# A nanobody against the toxin RelE

The target is the addiction module toxin RelE from Betaproteobacteria: MTTSESTPSQRGPYGLLFLPQAWDEWRALDGSIRKALKSLLIKRLVHPHAPGSALKDELAGLYKIKLLRHGIRLTYRVDDGVLVVIVFCVGKREGALAYRITLVRLKQAKAAGNGLALKSASA

The starting nanobody, numbered sequentially rather than by an antibody scheme: QLQLVESGGGLVQAGGSMRLSCAASGTINYYEIGWHRQAPGKQRELVAKIEGYKPTYDDSVKGRFTISRDNTKNTVYLQMNSLKVEDTAVYYCAALDLLDIDEVYWGQGTQVTVSS

Predicted structure:
């Protein structure tokens, strides 16, 4: 294991990836909502293991970001091995539904092994 | 506004190696970064891109070029090995903000000249 001697912040800011379904959801958001979530997500990428945002039970190890005024939920997983945050779900939903969708996608990702279908950005 | 500055270009003999750097003025960890090139009289073409940790390469450079990123330094690299005269071009760094899908930023380019 390699550690940074001068920077205890866990290897700098994490990268960002989306599940394909979550990317579609992100693109479908209203622009003002995307802007607000962008600000929150950028901060979260620096310290993605946020205890106050941790999900529980079958979603242990995943986290949430909420825009309370808009009813927006975003869920993500942290992969410390490659230092990325992977967005599983984002949209205007009641919390229970957002977590149910996230669980379905988590089970689908586990069934596919480590070969998550991730967003491939088009140039 | 994000600014990108390429460096590392120059003259190199065919078969040689060269490493290009793209330094960003701000945080790029949530960007897809790509290297493009434009030879005289030709259209700009994508050479390599990296999204998170996943690189993708144009067929003409597979096995010879390697893209990598260091998010702590806000820098992306293109290691170019086994260079050919056909690789001669101006190389541009491009950054697509994954969180703001309408925003693409370009550097001003660095010349790579491969002599036979």
């Amino acid at each position: 294991m390699t550690t940074s001697e001068s920077t205890p912040s866990q290897r700098g800011p994490y990268g960002l990836l989306f599940l394909p379904q979550a990317w579609d959801e992100w693109r479908a958001l209203d622009g003002s909502i995307r802007k607000a979530l962008k600000s929150l997500l950028i901060k979260r990428l620096v310290h993605p293991h946020a205890p106050g945002s941790a999900l529980k039970d079958e979603l242990a190890g995943l986290y949430k970001i909420k825009l309370l005024r808009h009813g927006i939920r975003l869920t993500y997983r942290v992969d410390d091995g490659v230092l990325v945050v992977i967005v599983f779900c984002v949209g205007k939903r009641e919390g229970a539904l957002a977590y149910r969708i996230t669980l379905v996608r988590l089970k689908q990702a586990k069934a596919a092994g480590n070969g998550l279908a991730l967003k491939s950005a088009s140039a | 506004q994000l600014q990108l500055v390429e460096s590392g270009g120059g003259l190199v003999q065919a078969g040689g190696s060269m490493r290009l750097s793209c330094a960003a003025s701000g945080t790029i960890n949530y960007y897809e970064i790509g290297w493009h090139r434009q030879a005289p009289g030709k259209q700009r073409e994508l050479v390599a891109k990296i999204e998170g940790y996943k690189p993708t390469y144009d067929d003409s450079v597979k096995g010879r070029f390697t893209i990598s990123r260091d998010n702590t330094k806000n820098t992306v690299y293109l290691q170019m090995n086994s260079l050919k005269v056909e690789d001669t071009a101006v190389y541009y760094c491009a950054a697509l903000d994954l969180l703001d899908i309408d925003e693409v930023y370009w550097g001003q380019g660095t010349q790579v000249t491969v002599s036979s």

All structures and binding effects described here come from computational prediction, not measurement.

## N29S, Y53S and I101R

In the starting binder, N29 of CDR1 lies against target P13 and Y14 and hydrogen-bonds to the Y14 backbone. Y53 of CDR2 covers target L17, V82 and V84, while I101 of CDR3 meets target W23 and R27. The N29S/Y53S/I101R mutant should bind far less avidly than this parent. No reliable pose emerges. Lost nonpolar surface may contribute, but no single edit can be blamed.

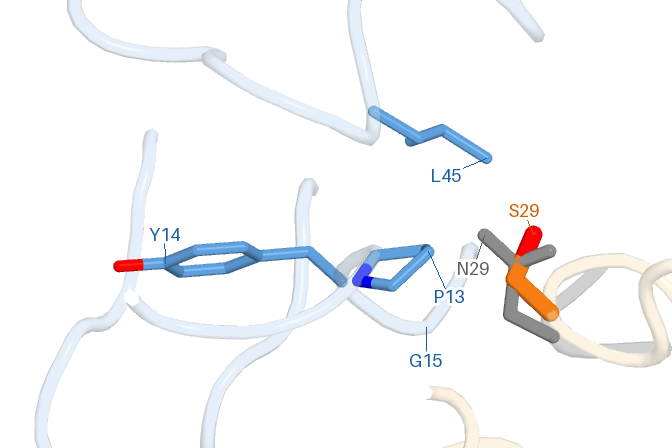
N29S beside target P13, Y14 and L45, with the old side chain gray, the new one orange and target residues blue. These views use one predicted model apiece and draw its polar contacts as dashes; the description keeps to bonds found in a majority of the models.

## Y53F, L98K and L99F

Y53F removes a hydroxyl, while L98K and L99F alter CDR3. Binder L98 touches target K119 and hydrogen-bonds through its backbone to W26. Binder L99 occupies a pocket of target L16, F18, W26, K38 and L41. This variant is predicted to engage RelE far less tightly than the parent does. Its placement is uncertain, so contacts cannot explain the loss.

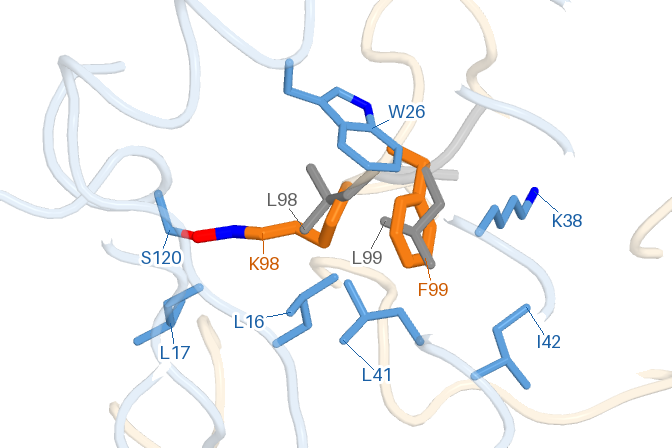
L99F and L98K among target L16, W26, K38 and L41.

## Y53I, T56Y and V104D

Y53I replaces the ring over target L17, V82 and V84; T56Y and V104D change residues with no steady target contact. Binding is expected to fall sharply relative to the parent. No dependable complex forms. Isoleucine may fit poorly, or the other edits may disturb the support of the loops.

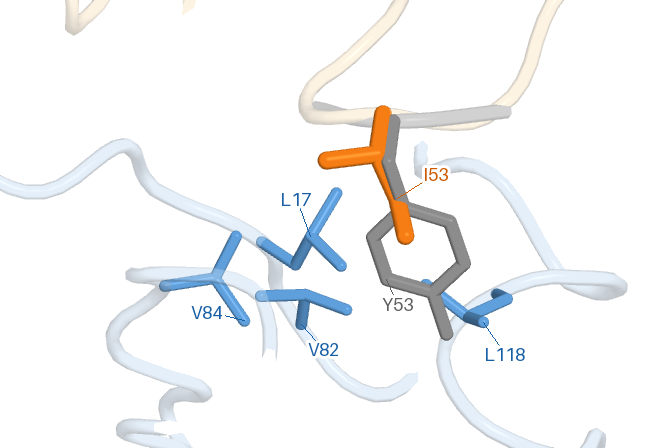
Y53I near target L17, V82 and V84.

## N29Q, L98I and L99I

N29Q lengthens the amide bonded to target Y14, while L98I and L99I reshape the leucines near target W26. Predicted binding deteriorates greatly, and the pose is unresolved. Each edit preserves chemical class, which suggests that length or branching matters at one or more of these sites.

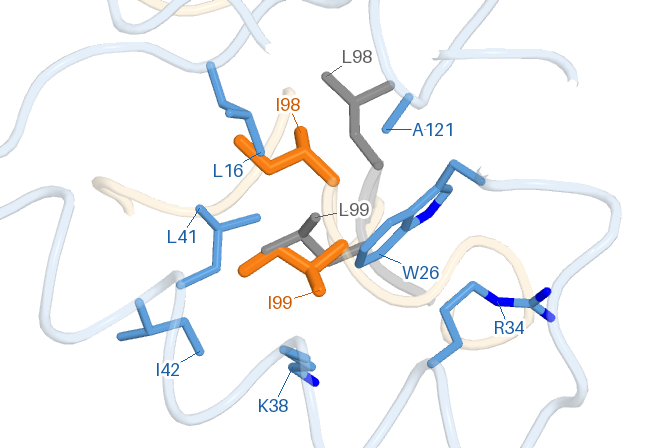
L99I and L98I near target L16, W26, K38 and L41.

## E51L

E51L replaces a CDR2 glutamate that forms a salt bridge with target K119 and touches S120. The mutant should bind more avidly than the parent, and the edit is carried forward.

L51 rests on target L17 and S120. Binder E32 and K49 gain hydrogen bonds to target S120, and binder L96 meets target A121. Nonpolar contact with L17, together with these adjustments along the target's tail, probably outweighs the lost salt bridge.

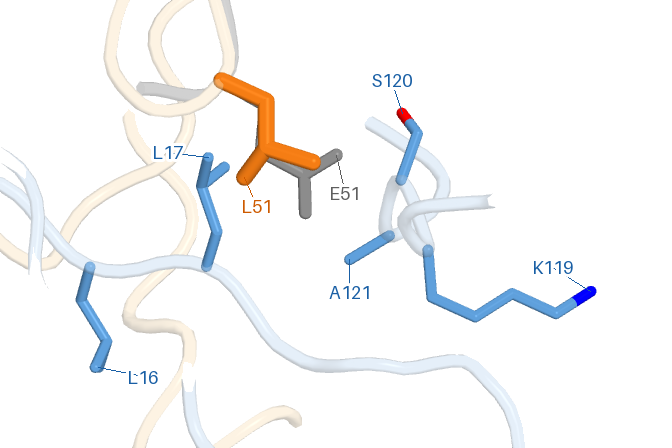
E51L beside target L17, K119, S120 and A121.

## N29E, E32R and L98D

In the new parent, N29 still bonds to target Y14, E32 of CDR1 bonds to target S120 and the A121 backbone, and L98 leans on target W23. The binder bearing N29E, E32R and L98D is predicted to engage RelE far less tightly. It cannot be placed with confidence. Each edit changes charge at a contact, where a charge left without a partner could be costly.

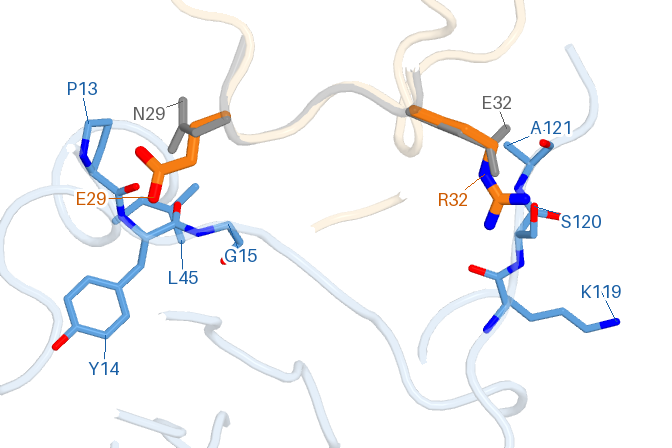
E32R and N29E, laid onto the parent's pose, near target P13, Y14, S120 and A121.

## L99F

L99F alone enlarges the side chain enclosed by target L16, F18, W26, K38 and L41. Binding is expected to decrease greatly relative to the parent, and no trustworthy pose results. The pocket is largely hydrophobic, but the loops of this parent may be unable to present a rigid ring at a suitable angle.

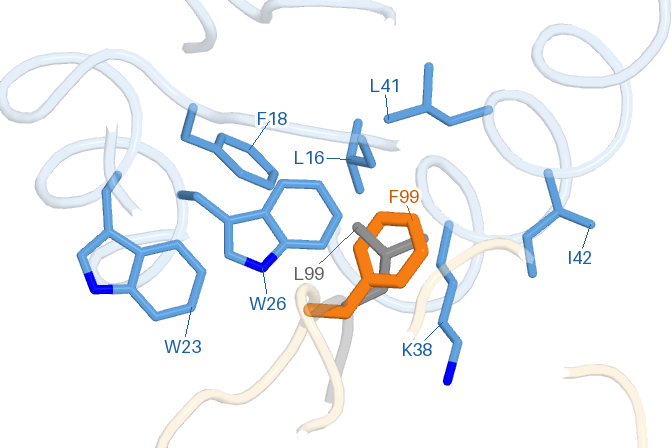
L99F among target L16, F18, W26, K38 and L41.

## N29S

N29S shortens the residue that touches target P13 and bonds to the Y14 backbone. Modelled binding deteriorates. S29 keeps the P13 contact but loses the hydrogen bond, and binder I101 parts from target R27. Serine is probably too short to replace the amide.

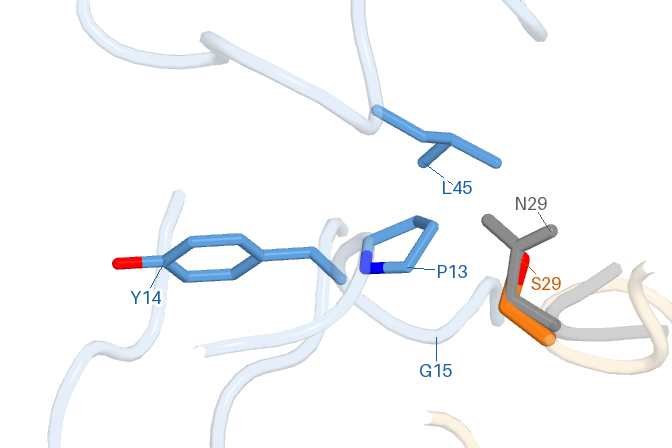
N29S beside target P13, Y14 and G15.

## I33M, Y53T and L96E

I33M changes a CDR1 residue without steady target contact, Y53T removes the ring on target L17, V82 and V84, and L96E adds charge beside target A121. The mutant should bind less avidly than the parent.

T53 reaches only target V82, E96 still meets target A121, and M33 remains unengaged. Binder K49 loses its bond to target S120. Thinner CDR2 contact is a plausible cause, though the edits are not separated.

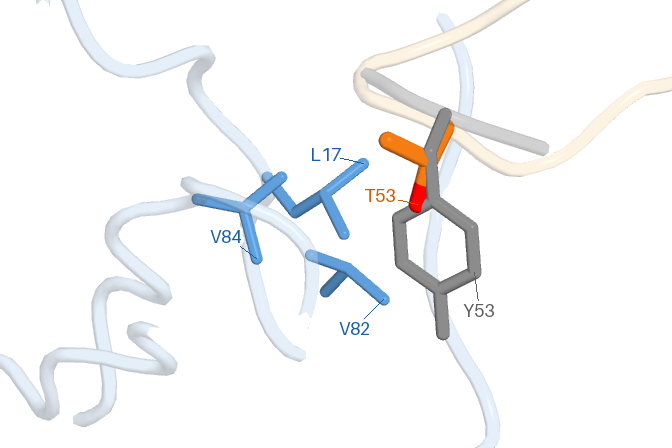
Y53T near target L17, V82 and V84.

## Y30D, L96F and D97S

Binder Y30 of CDR1 lies across target L16, K38, I42 and L45. In CDR3, L96 touches target A121 and D97 forms a salt bridge with target K38. With Y30D, L96F and D97S, the binder is predicted to engage far less tightly than the parent. No clear pose survives. Placing a carboxylate on a hydrophobic patch and removing a salt bridge may both hurt.

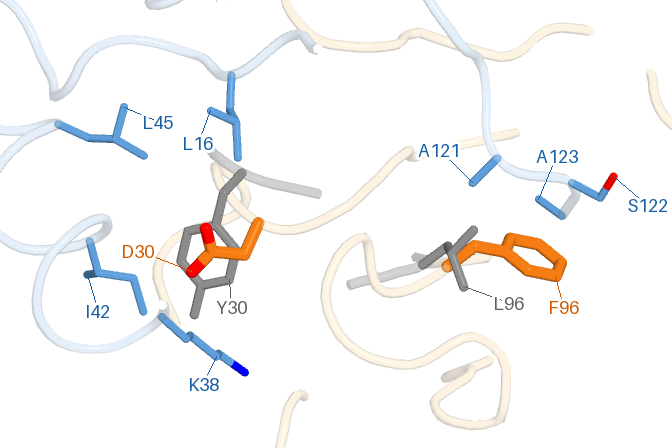
Y30D and L96F, laid onto the parent's pose, near target K38, I42, L45 and A121.

## L98S

L98S exchanges the leucine on target W23 for a small polar residue. Binding is expected to drop steeply relative to the parent. The model offers no reliable contacts; in this setting, serine presumably gives up hydrophobic packing without compensation.

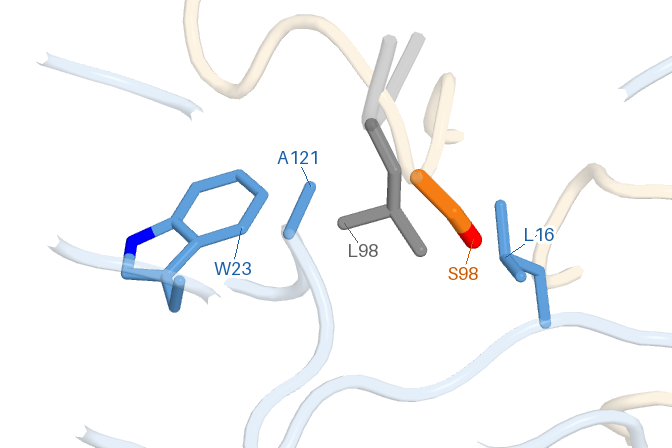
L98S near target L16, W23 and A121.

## Y53L, L98S and L99F

Y53L replaces the ring over target L17, V82 and V84, L98S removes the leucine on target W23, and L99F enlarges the pocket residue. Predicted binding improves greatly, and this variant becomes the parent.

The pose shifts. L53 touches target V82 and L83 and makes a backbone-to-backbone hydrogen bond with V82, which binder K54 also meets. S98 bonds to the backbone of target L16. F99 retains the leucine's pocket partners, reaches target I42, and bonds through its backbone to target W26. In exchange, binder Y30 leaves target L16 and K38, and binder K49 releases target S120.

L98S and L99F are each strongly unfavorable alone, so the predicted gain depends on the combination. The shifted pose probably lets the ring fit while giving serine a partner. The share owed to Y53L is not isolated.

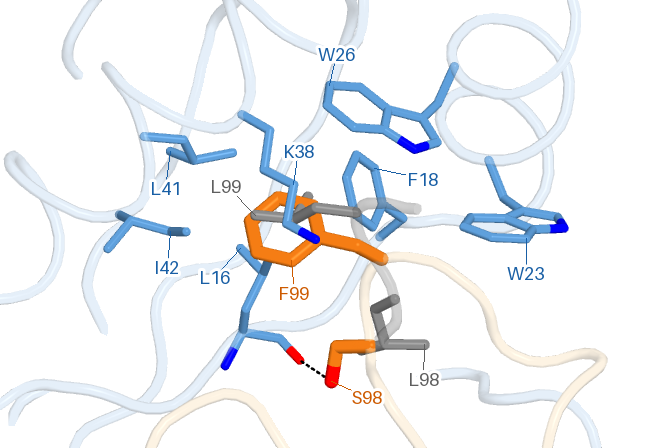
L99F and L98S among target L16, F18, W26, K38, L41 and I42.

## N29V, L96Y and D100I

N29V removes the amide bonded to target Y14. L96Y changes a residue now without steady contact, and D100I one that only grazes target W23. The mutant should bind far less avidly than the parent.

The binder moves again. V29 meets target P13 and L45, Y96 reaches target A121 and S122, and I100 stays marginal. Other contacts appear, but the bond to target Y14 is gone, binder L53 leaves target V82, and binder Y30 leaves target L45. The new packing apparently cannot repay the lost hydrogen bonds.

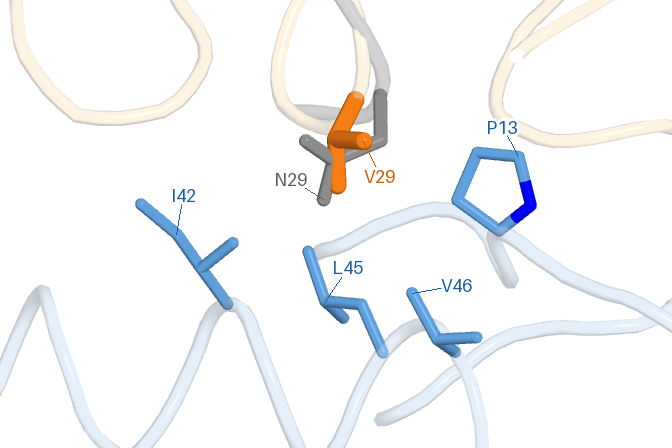
N29V near target P13, I42 and L45, with the parent laid onto the new pose.

## Y30I, F99E and D100W

Y30I replaces the ring on target I42 and L45, F99E makes the pocket residue acidic, and D100W adds bulk beside target W23. This binder is predicted to engage RelE far less tightly than the parent does, and its position is undetermined. The cost of burying a carboxylate is a likely cause, although the other edits may contribute.

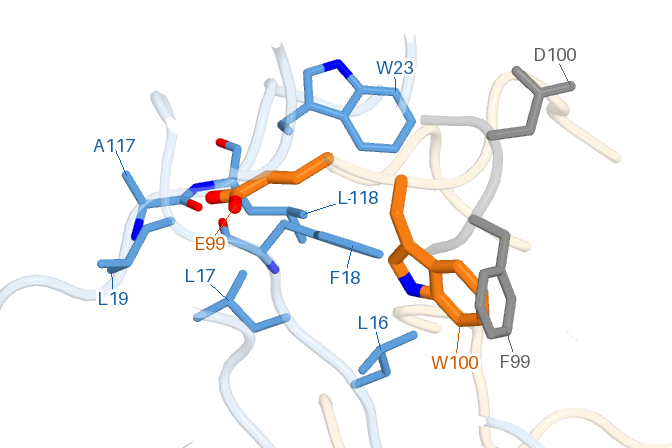
F99E and D100W, laid onto the parent's pose, near target L16, F18 and W23.

## F99I

F99I puts a smaller hydrophobic residue in place of the ring among target L16, F18, W26, K38, L41 and I42. Binding is expected to decrease greatly relative to the parent. No credible pose is found. Hydrophobicity alone seems insufficient, as β-branched isoleucine probably lacks the necessary reach and shape.

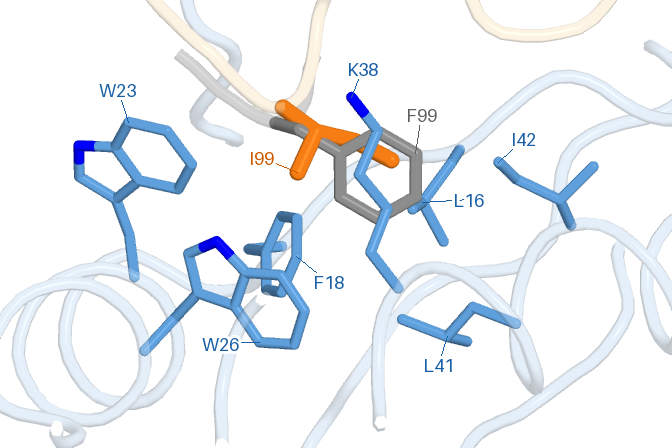
F99I among target L16, F18, W26, L41 and I42.

## L53W

L53W enlarges the residue on target V82 and L83. Computed binding deteriorates relative to the parent. W53 keeps those contacts and the backbone hydrogen bond, and adds target R11, so the contacts do not explain the decline.

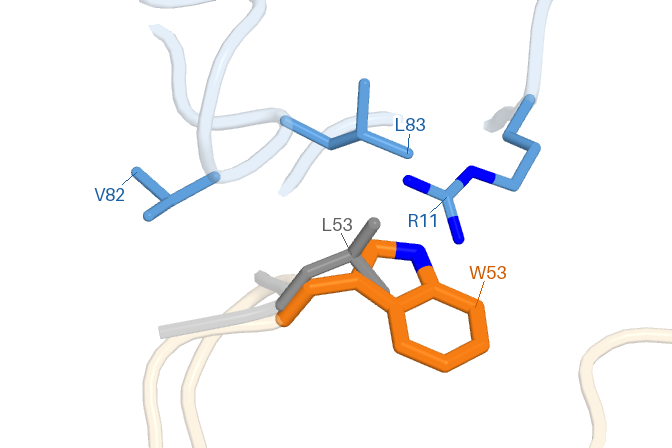
L53W beside target R11, V82 and L83.

## The design with E51L, Y53L, L98S and L99F

The best design overall has a confidently modelled interface and is predicted to bind far better than the starting nanobody: QLQLVESGGGLVQAGGSMRLSCAASGTINYYEIGWHRQAPGKQRELVAKILGLKPTYDDSVKGRFTISRDNTKNTVYLQMNSLKVEDTAVYYCAALDSFDIDEVYWGQGTQVTVSS

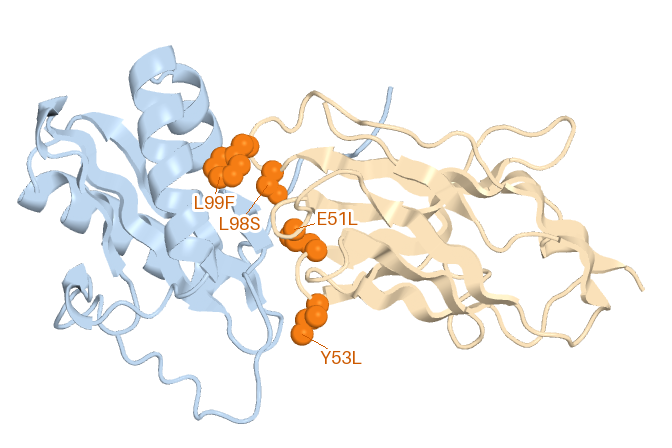
The final complex, with the target pale blue, the binder pale orange and side chains that differ from the start as orange spheres.

## What RelE asks of a binder

The predictions favor a hydrophobic anchor at binder position 99, in the pocket of target L16, F18, W26, K38, L41 and I42. Leucine serves in the starting pose. Phenylalanine is favored only in the company of binder L53 and S98, the latter a small polar residue that bonds to the backbone of target L16.

Other bonds to the target's backbone flank this anchor: from the amide of binder N29 to Y14, and from the main chain of binder L53 to V82. At position 53, leucine is preferred to tryptophan. Leucine is also preferred to glutamate at position 51, beside target L17. Binder Y30 on target I42 and L45, and binder I101 on target W23, extend the nonpolar surface, though neither is tested alone.

The predictions argue against shortening N29 or putting isoleucine at 99 and, less directly, against new charges facing the hydrophobic patches. They also disfavor making L98S or L99F alone: against this target, the value of a side chain depends on the edits that accompany it.